# A nanobody against a Bacillus MmcQ/YjbR family protein

The site on this Bacillus MmcQ/YjbR family DNA-binding protein posed a problem of mixed chemistry. Hydrophobic side chains lay among charged ones, across strands, loops and helices, so a binder had to cover nonpolar surface without stranding the polar groups beside it. All structures and binding outcomes here came from computation, and none was measured.

Target sequence: MNLVGKYSWLVDSIHSYKGAVCEWKAEWEADRFLIANKMFGMLGHNKEGEEIITLKCRPDQNEEYQNMYSHITPGYYMNKTHWISIQLEHSDAPKEFILSCLKDSYDLVYKALPKKVKIEIEKYPVNDE

Starting nanobody (VHH): QVQLVESGGGLVQAGGSLRLSCAVSGRNFGAYSMGWFRQAPGKEREFVAGIEAYLGGTYVADSAKGRFTISRDNAKNSVYLQMDSLKPEDTALYYCAADAAWNLGGRTMTNEASYWGQGTQVTVSS

Here is the predicted structure of the unmutated complex.
Amino acid sequence: MNLVGKYSWLVDSIHSYKGAVCEWKAEWEADRFLIANKMFGMLGHNKEGEEIITLKCRPDQNEEYQNMYSHITPGYYMNKTHWISIQLEHSDAPKEFILSCLKDSYDLVYKALPKKVKIEIEKYPVNDE
Amino acid sequence: QVQLVESGGGLVQAGGSLRLSCAVSGRNFGAYSMGWFRQAPGKEREFVAGIEAYLGGTYVADSAKGRFTISRDNAKNSVYLQMDSLKPEDTALYYCAADAAWNLGGRTMTNEASYWGQGTQVTVSS
């Protein structure tokens, strides 16, 4: 089963985020969540084969989240200060917490975009579905 | 899924012009950087021109600079390649490509785009 199908609740959530897309990257064997060509999430496997979602976060939250949940670790294959990875199968992190991290990751990446890019993104409607 | 359909190819005399179109289906057309590639028989596919998502920054390969112009129309979900001053060496199968992760400002587009059209043939006679 591909991860996009198994974890459709992650993918469906980003459809409400303006400009967000999910795209497969064969070299990483992972699905990337992207806004304006910038990644805000990566759905894949770590070196041990565990199913993870890797998300951007603030450095102070990074350490806090890792202390709160054993299934949250420094970002796999990413800058360890600004990214976390969350194990998805049998995770001790609740689904609603993971979704809040996903939204926060999108917001962090979106906020860092050039003002002109944000203006262009806001011209496109999103479905409320 | 994004689907790409090229049109506008054909036979033209050297020095002539053609306009290629790429109709893009799927959601979030604006989120994709778009490119045109071409492949002549027996050669590798090569980048011709690209246009970035949102801001629309454009890049044209040296072989086509000054002669080809890429543009996009977000209202029509379409990308265009205007080809002027055509030469016989421009003869090739032209592909439209789309990718949500290409950053044209920092690097050229590669042959590893997420989505490709079927191609439209351009033939330039001397």

Residues are numbered sequentially along each chain, without an antibody numbering scheme. At the outset, the binder's CDR1 lay along target His15, Ala20, Val21 and Glu23, CDR2 met the helix running from target Lys116 to Ile121, and CDR3 reached target Glu23, Leu34 and Asn37. Each step made one substitution in the binder and was compared with the incumbent, the best design up to that point.

## The target helix and neighbouring Tyr124

The first step, G30I in CDR1, was predicted to bind the target more strongly. Gly30 had only grazed target Tyr124, whereas isoleucine rested against it, plausibly burying more nonpolar surface. Target Glu23 also changed partners, trading hydrogen bonds with binder Tyr32 and Tyr115 for one with the Ala100 backbone, and coming close to binder Asp99 and Ser114. Ile30 was carried forward.

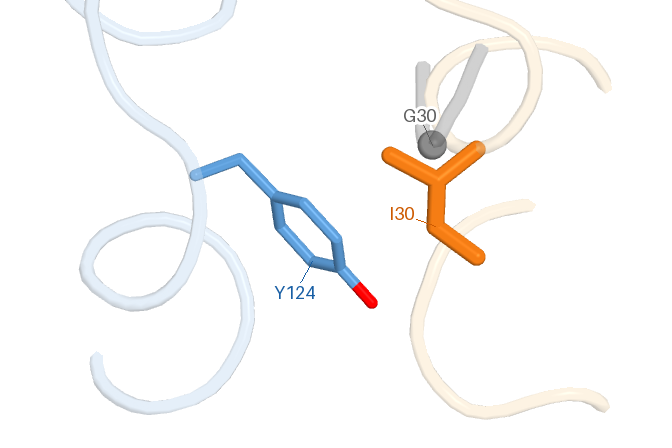
G30I beside target Tyr124, with the old side chain in gray, the new one in orange and target residues in blue. Only one of the repeated predictions is pictured each time, with dashes for its possible hydrogen bonds; the text goes by what most predictions agree on, which may be fewer bonds.

L55V in CDR2 gave weaker predicted binding than the incumbent. Leucine had touched target Lys116, Val117 and Glu120, and the shorter valine lost Glu120. Reach probably mattered along this helix, where even charged side chains offer methylene groups to lean on. Leu55 stayed.

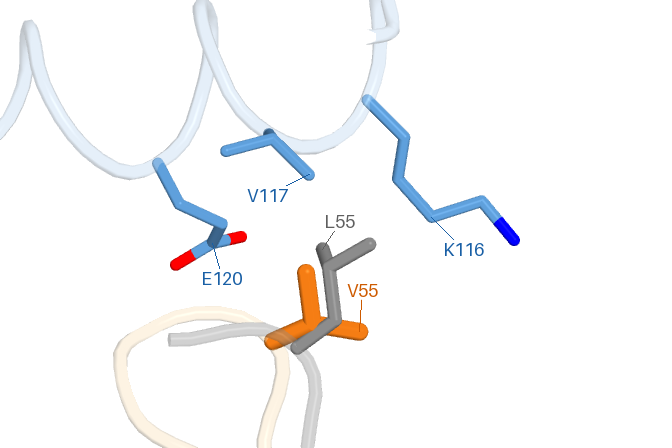
L55V with target Lys116, Val117 and Glu120.

Y54F, next door, was predicted to make a better binder and was adopted. The ring kept target Ala36, Glu120 and Ile121 and gained Gly19. It gave up Tyr124 in this model, although later models showed that contact again. Without its hydroxyl, the ring may have settled more easily toward Gly19.

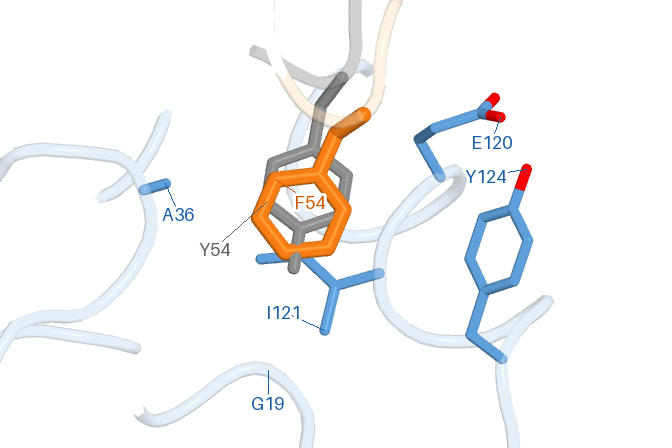
Y54F among target Gly19, Ala36, Glu120, Ile121 and Tyr124.

## CDR3 at the strands, CDR2 at the helix

All told, D99P was expected to bind far more weakly, and it was dropped. Binder Asp99 had sat near the like charge of target Glu23, but the proline variant could not be placed reliably on the target. Proline removes that charge while also restricting the backbone, and it may have distorted the stretch that lets binder Ala100 make main-chain hydrogen bonds.

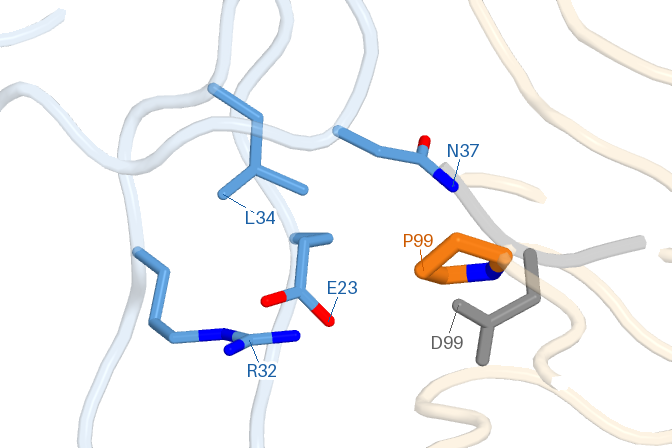
D99P near target Glu23, Arg32, Leu34 and Asn37.

L55I and the incumbent bound about equally in the prediction, so leucine remained. Isoleucine kept target Lys116 and Glu120 and touched Val117, which leucine missed in this comparison. Since isoleucine is branched like valine, the earlier loss was more likely a matter of size than of branching.

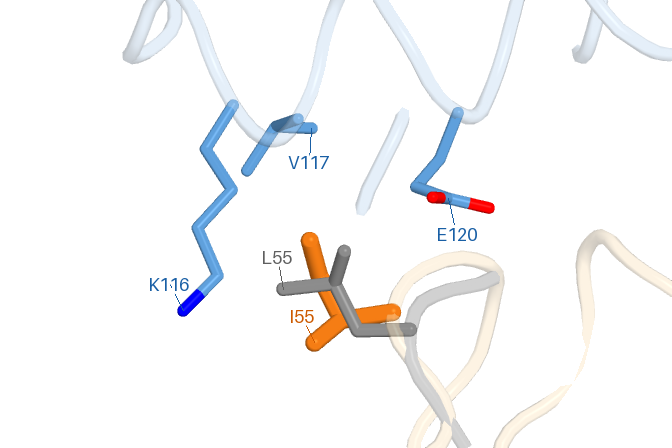
L55I with target Lys116, Val117 and Glu120.

A101Q was predicted to leave a far poorer binder and was discarded. Ala101 had nestled against target Leu34, and with glutamine no dependable arrangement of the complex emerged. A long polar side chain probably did not fit where a methyl group had met leucine.

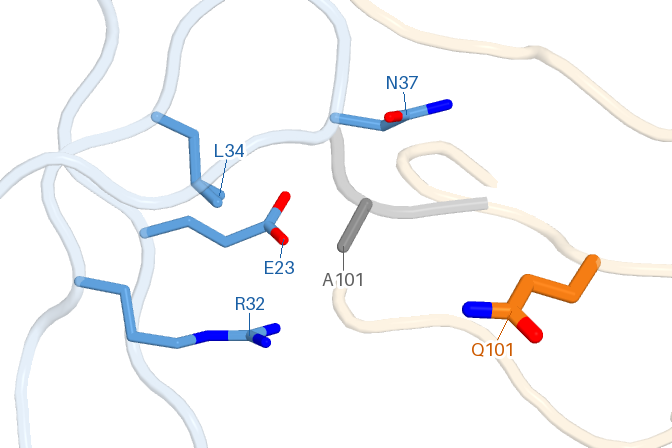
A101Q, laid onto the earlier design's pose, near target Glu23, Arg32, Leu34 and Asn37.

## Along CDR1

The N28L variant bound more strongly in the model and became the incumbent. Asn28 had touched target Val21 and hydrogen-bonded to the Ala20 backbone. Leucine kept Val21 and added Gly19, while binder Arg27 took up a hydrogen bond to the Ala20 backbone. The design thus seemed to gain nonpolar contact without leaving that backbone unpartnered.

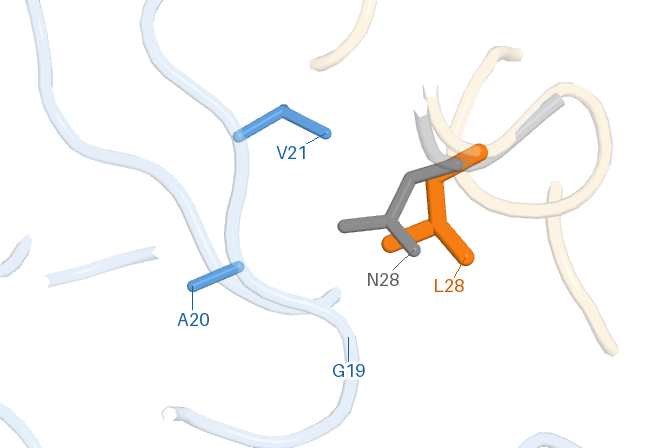
N28L beside target Gly19, Ala20 and Val21.

Y32M came out with far weaker predicted binding and was rejected. The tyrosine had lain against target Val21, while methionine merely brushed Glu23. Binder Arg27 lost its packing with target His15 and its bond to Ala20, bonding instead to the Pro125 backbone, and binder Leu28 left target Gly19. Binder Glu112 also approached the like charge of target Glu27. The rigid ring may have been bracing the whole loop.

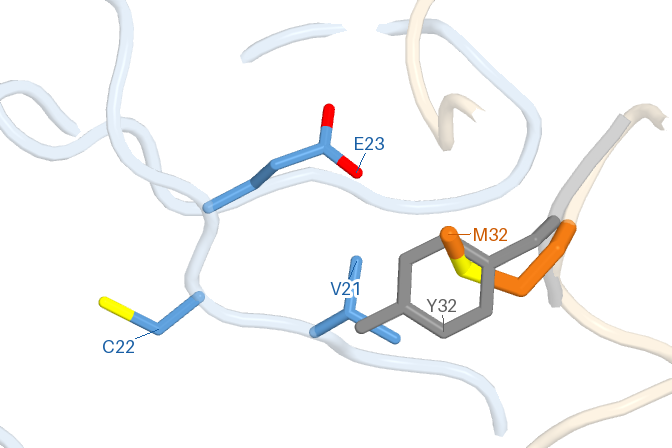
Y32M beside target Val21, Cys22 and Glu23.

I30L was predicted to make a poorer binder, so Ile30 stayed. Both isomers contacted target Tyr124, but with leucine, binder Phe54 lost target Gly19 and Tyr124, and binder Glu112 again neared target Glu27. Isoleucine's shape apparently let the adjacent CDR2 ring sit better.

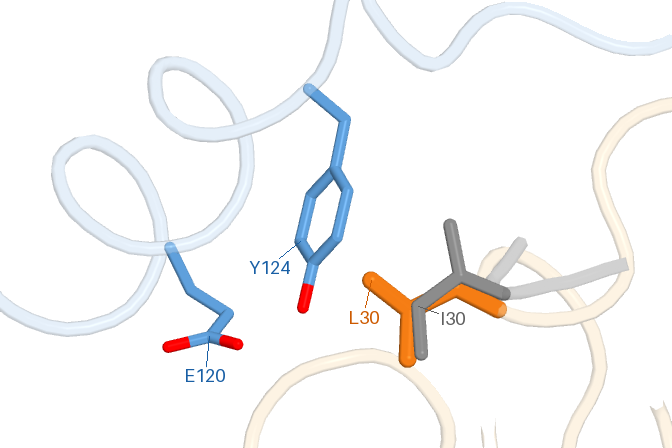
I30L near target Glu120 and Tyr124.

## Nonpolar patches and their polar rim

F54I was computed to bind far more weakly and was not kept. Isoleucine retained target Ala36, Glu120 and Ile121 and gained Val117, but lost Gly19 and Tyr124. Binder Arg27 let go of target Ala20, and target Glu23 swapped the binder's Ala100 backbone for Tyr32 and Tyr115. Hydrophobicity alone seemed insufficient on a patch that a broad, flat ring could span.

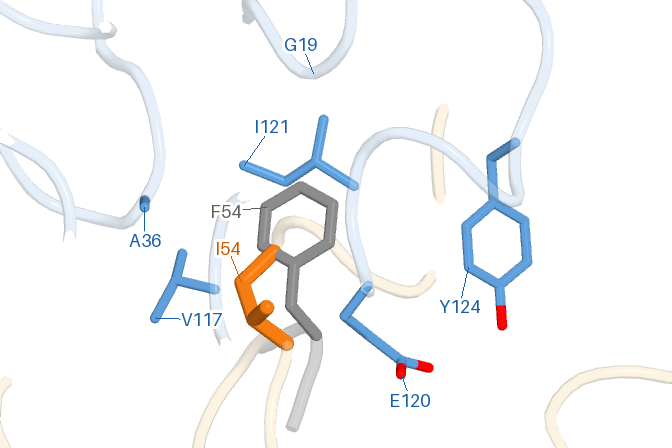
F54I among target Gly19, Ala36, Val117, Glu120, Ile121 and Tyr124.

Set against the incumbent, A101V bound more weakly in the prediction, and alanine remained. Valine still touched target Leu34, but binder Ala100 lost its backbone hydrogen bonds to target Glu23 and Asn37, with Glu23 turning to binder Tyr32 and Tyr115. Taken with the glutamine result, this suggested that extra bulk here pushed CDR3 out of position.

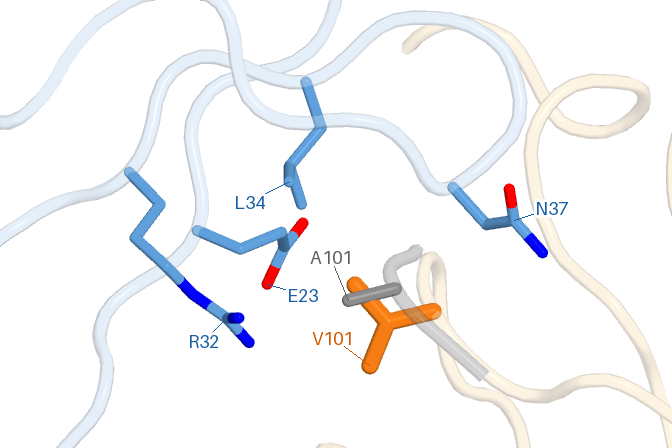
A101V near target Glu23, Arg32, Leu34 and Asn37.

R27V was also expected to yield a poorer binder and was set aside. The arginine had lain against target His15 and hydrogen-bonded to both it and the Ala20 backbone. Valine, short and with no side-chain donor, found no lasting partner. Binder Phe54 and Tyr115 also lost contact with target Tyr124 and Glu23, respectively, so the arginine may have steadied the wider interface.

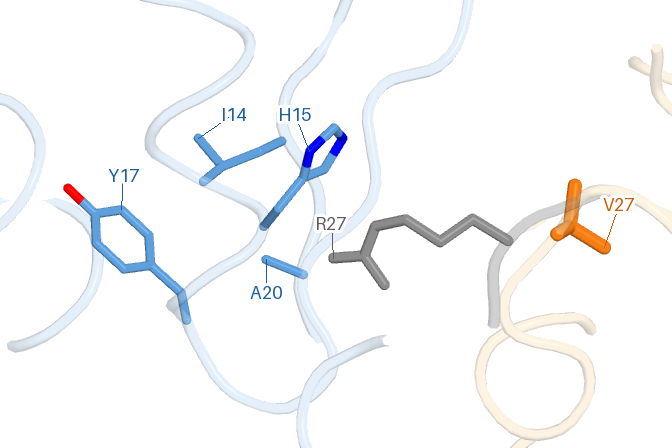
R27V near target Ile14, His15, Tyr17 and Ala20.

## Around the target's Glu23, Ala36 and Asn37

D99S was predicted to bind more strongly and was carried forward. Where aspartate had set its negative charge beside target Glu23, serine formed a hydrogen bond with it. Turning repulsion into attraction, without proline's backbone restriction, presumably outweighed the loss of a hydrogen bond between the binder's Trp102 backbone and target Asn37.

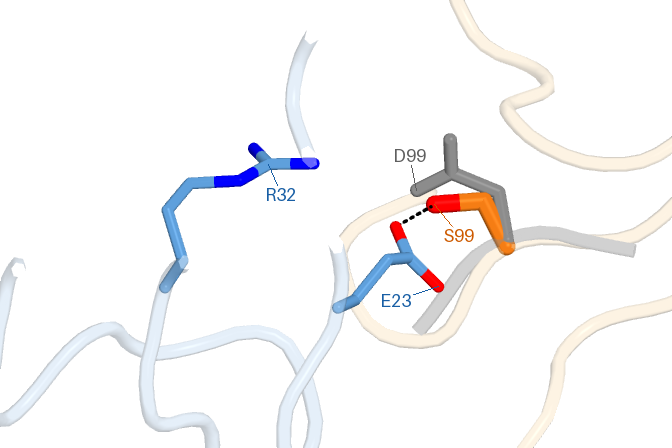
D99S beside target Glu23 and Arg32.

The reversion F54Y and the incumbent were about level in predicted binding, so Phe54 stayed. Tyrosine touched target Ala36, Glu120, Ile121 and Tyr124 but lost Gly19. Phenylalanine's earlier advantage did not reappear in this background, and the contacts did not explain why. The ring itself seemed to matter more than its hydroxyl.

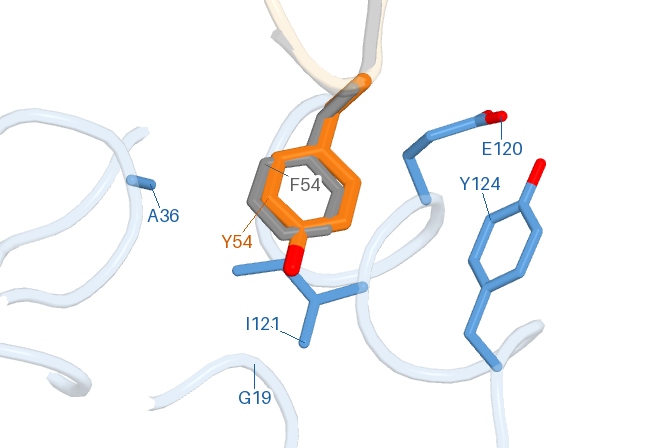
F54Y among target Gly19, Ala36, Glu120, Ile121 and Tyr124.

S33P left a poorer predicted binder and was not adopted. Neither serine nor proline made a persistent contact with the target, yet binder Ala100 lost its main-chain bond to target Asn37, and binder Glu112 drew near target Glu27. The effect was probably indirect, transmitted through loop shape.

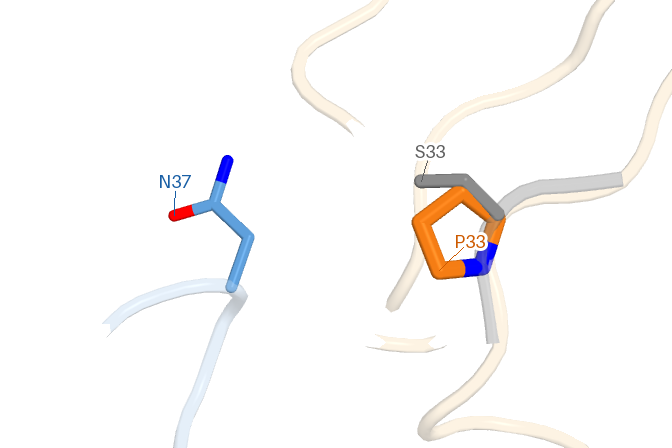
S33P near target Asn37.

## The interface as a whole

The best design was G30I+Y54F+N28L+D99S. It was predicted to bind far better than the starting nanobody, with a confidently modelled interface.

Final sequence: QVQLVESGGGLVQAGGSLRLSCAVSGRLFIAYSMGWFRQAPGKEREFVAGIEAFLGGTYVADSAKGRFTISRDNAKNSVYLQMDSLKPEDTALYYCAASAAWNLGGRTMTNEASYWGQGTQVTVSS

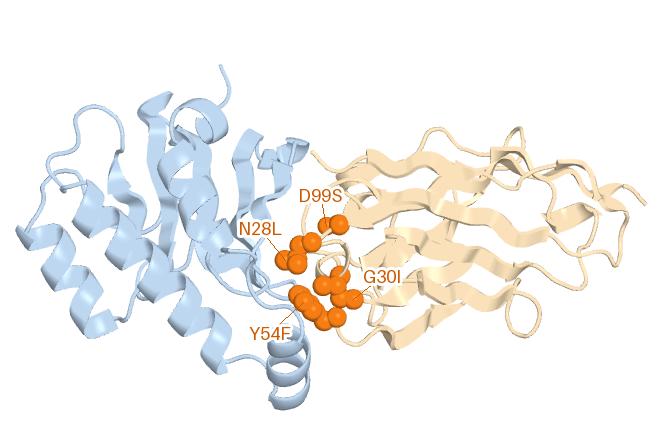
The whole final complex, with the target in pale blue, the binder in pale orange and side chains that differ from the start as orange spheres.

The predictions favored well-fitted nonpolar contact from CDR1 and CDR2: leucine at binder position 28 over target Gly19 and Val21, isoleucine at 30 against target Tyr124, and tyrosine at 32 on target Val21. Binder position 54 did best with an aromatic ring across target Ala36, Glu120 and Ile121, and position 55 with leucine or isoleucine, long enough to reach target Glu120.

For the polar contacts, they favored binder Arg27 at target His15 and Ala20, and a small neutral donor, Ser99, facing target Glu23. A compact binder Ala101 against target Leu34 appeared to let the binder's Ala100 backbone bond to target Glu23 and Asn37.

Within the binder, the models argued against negative charge at 99, proline at 33 or 99, anything bulkier than alanine at 101, shortening 27 or 55, and replacing the rings at 32 and 54 with nonaromatic side chains.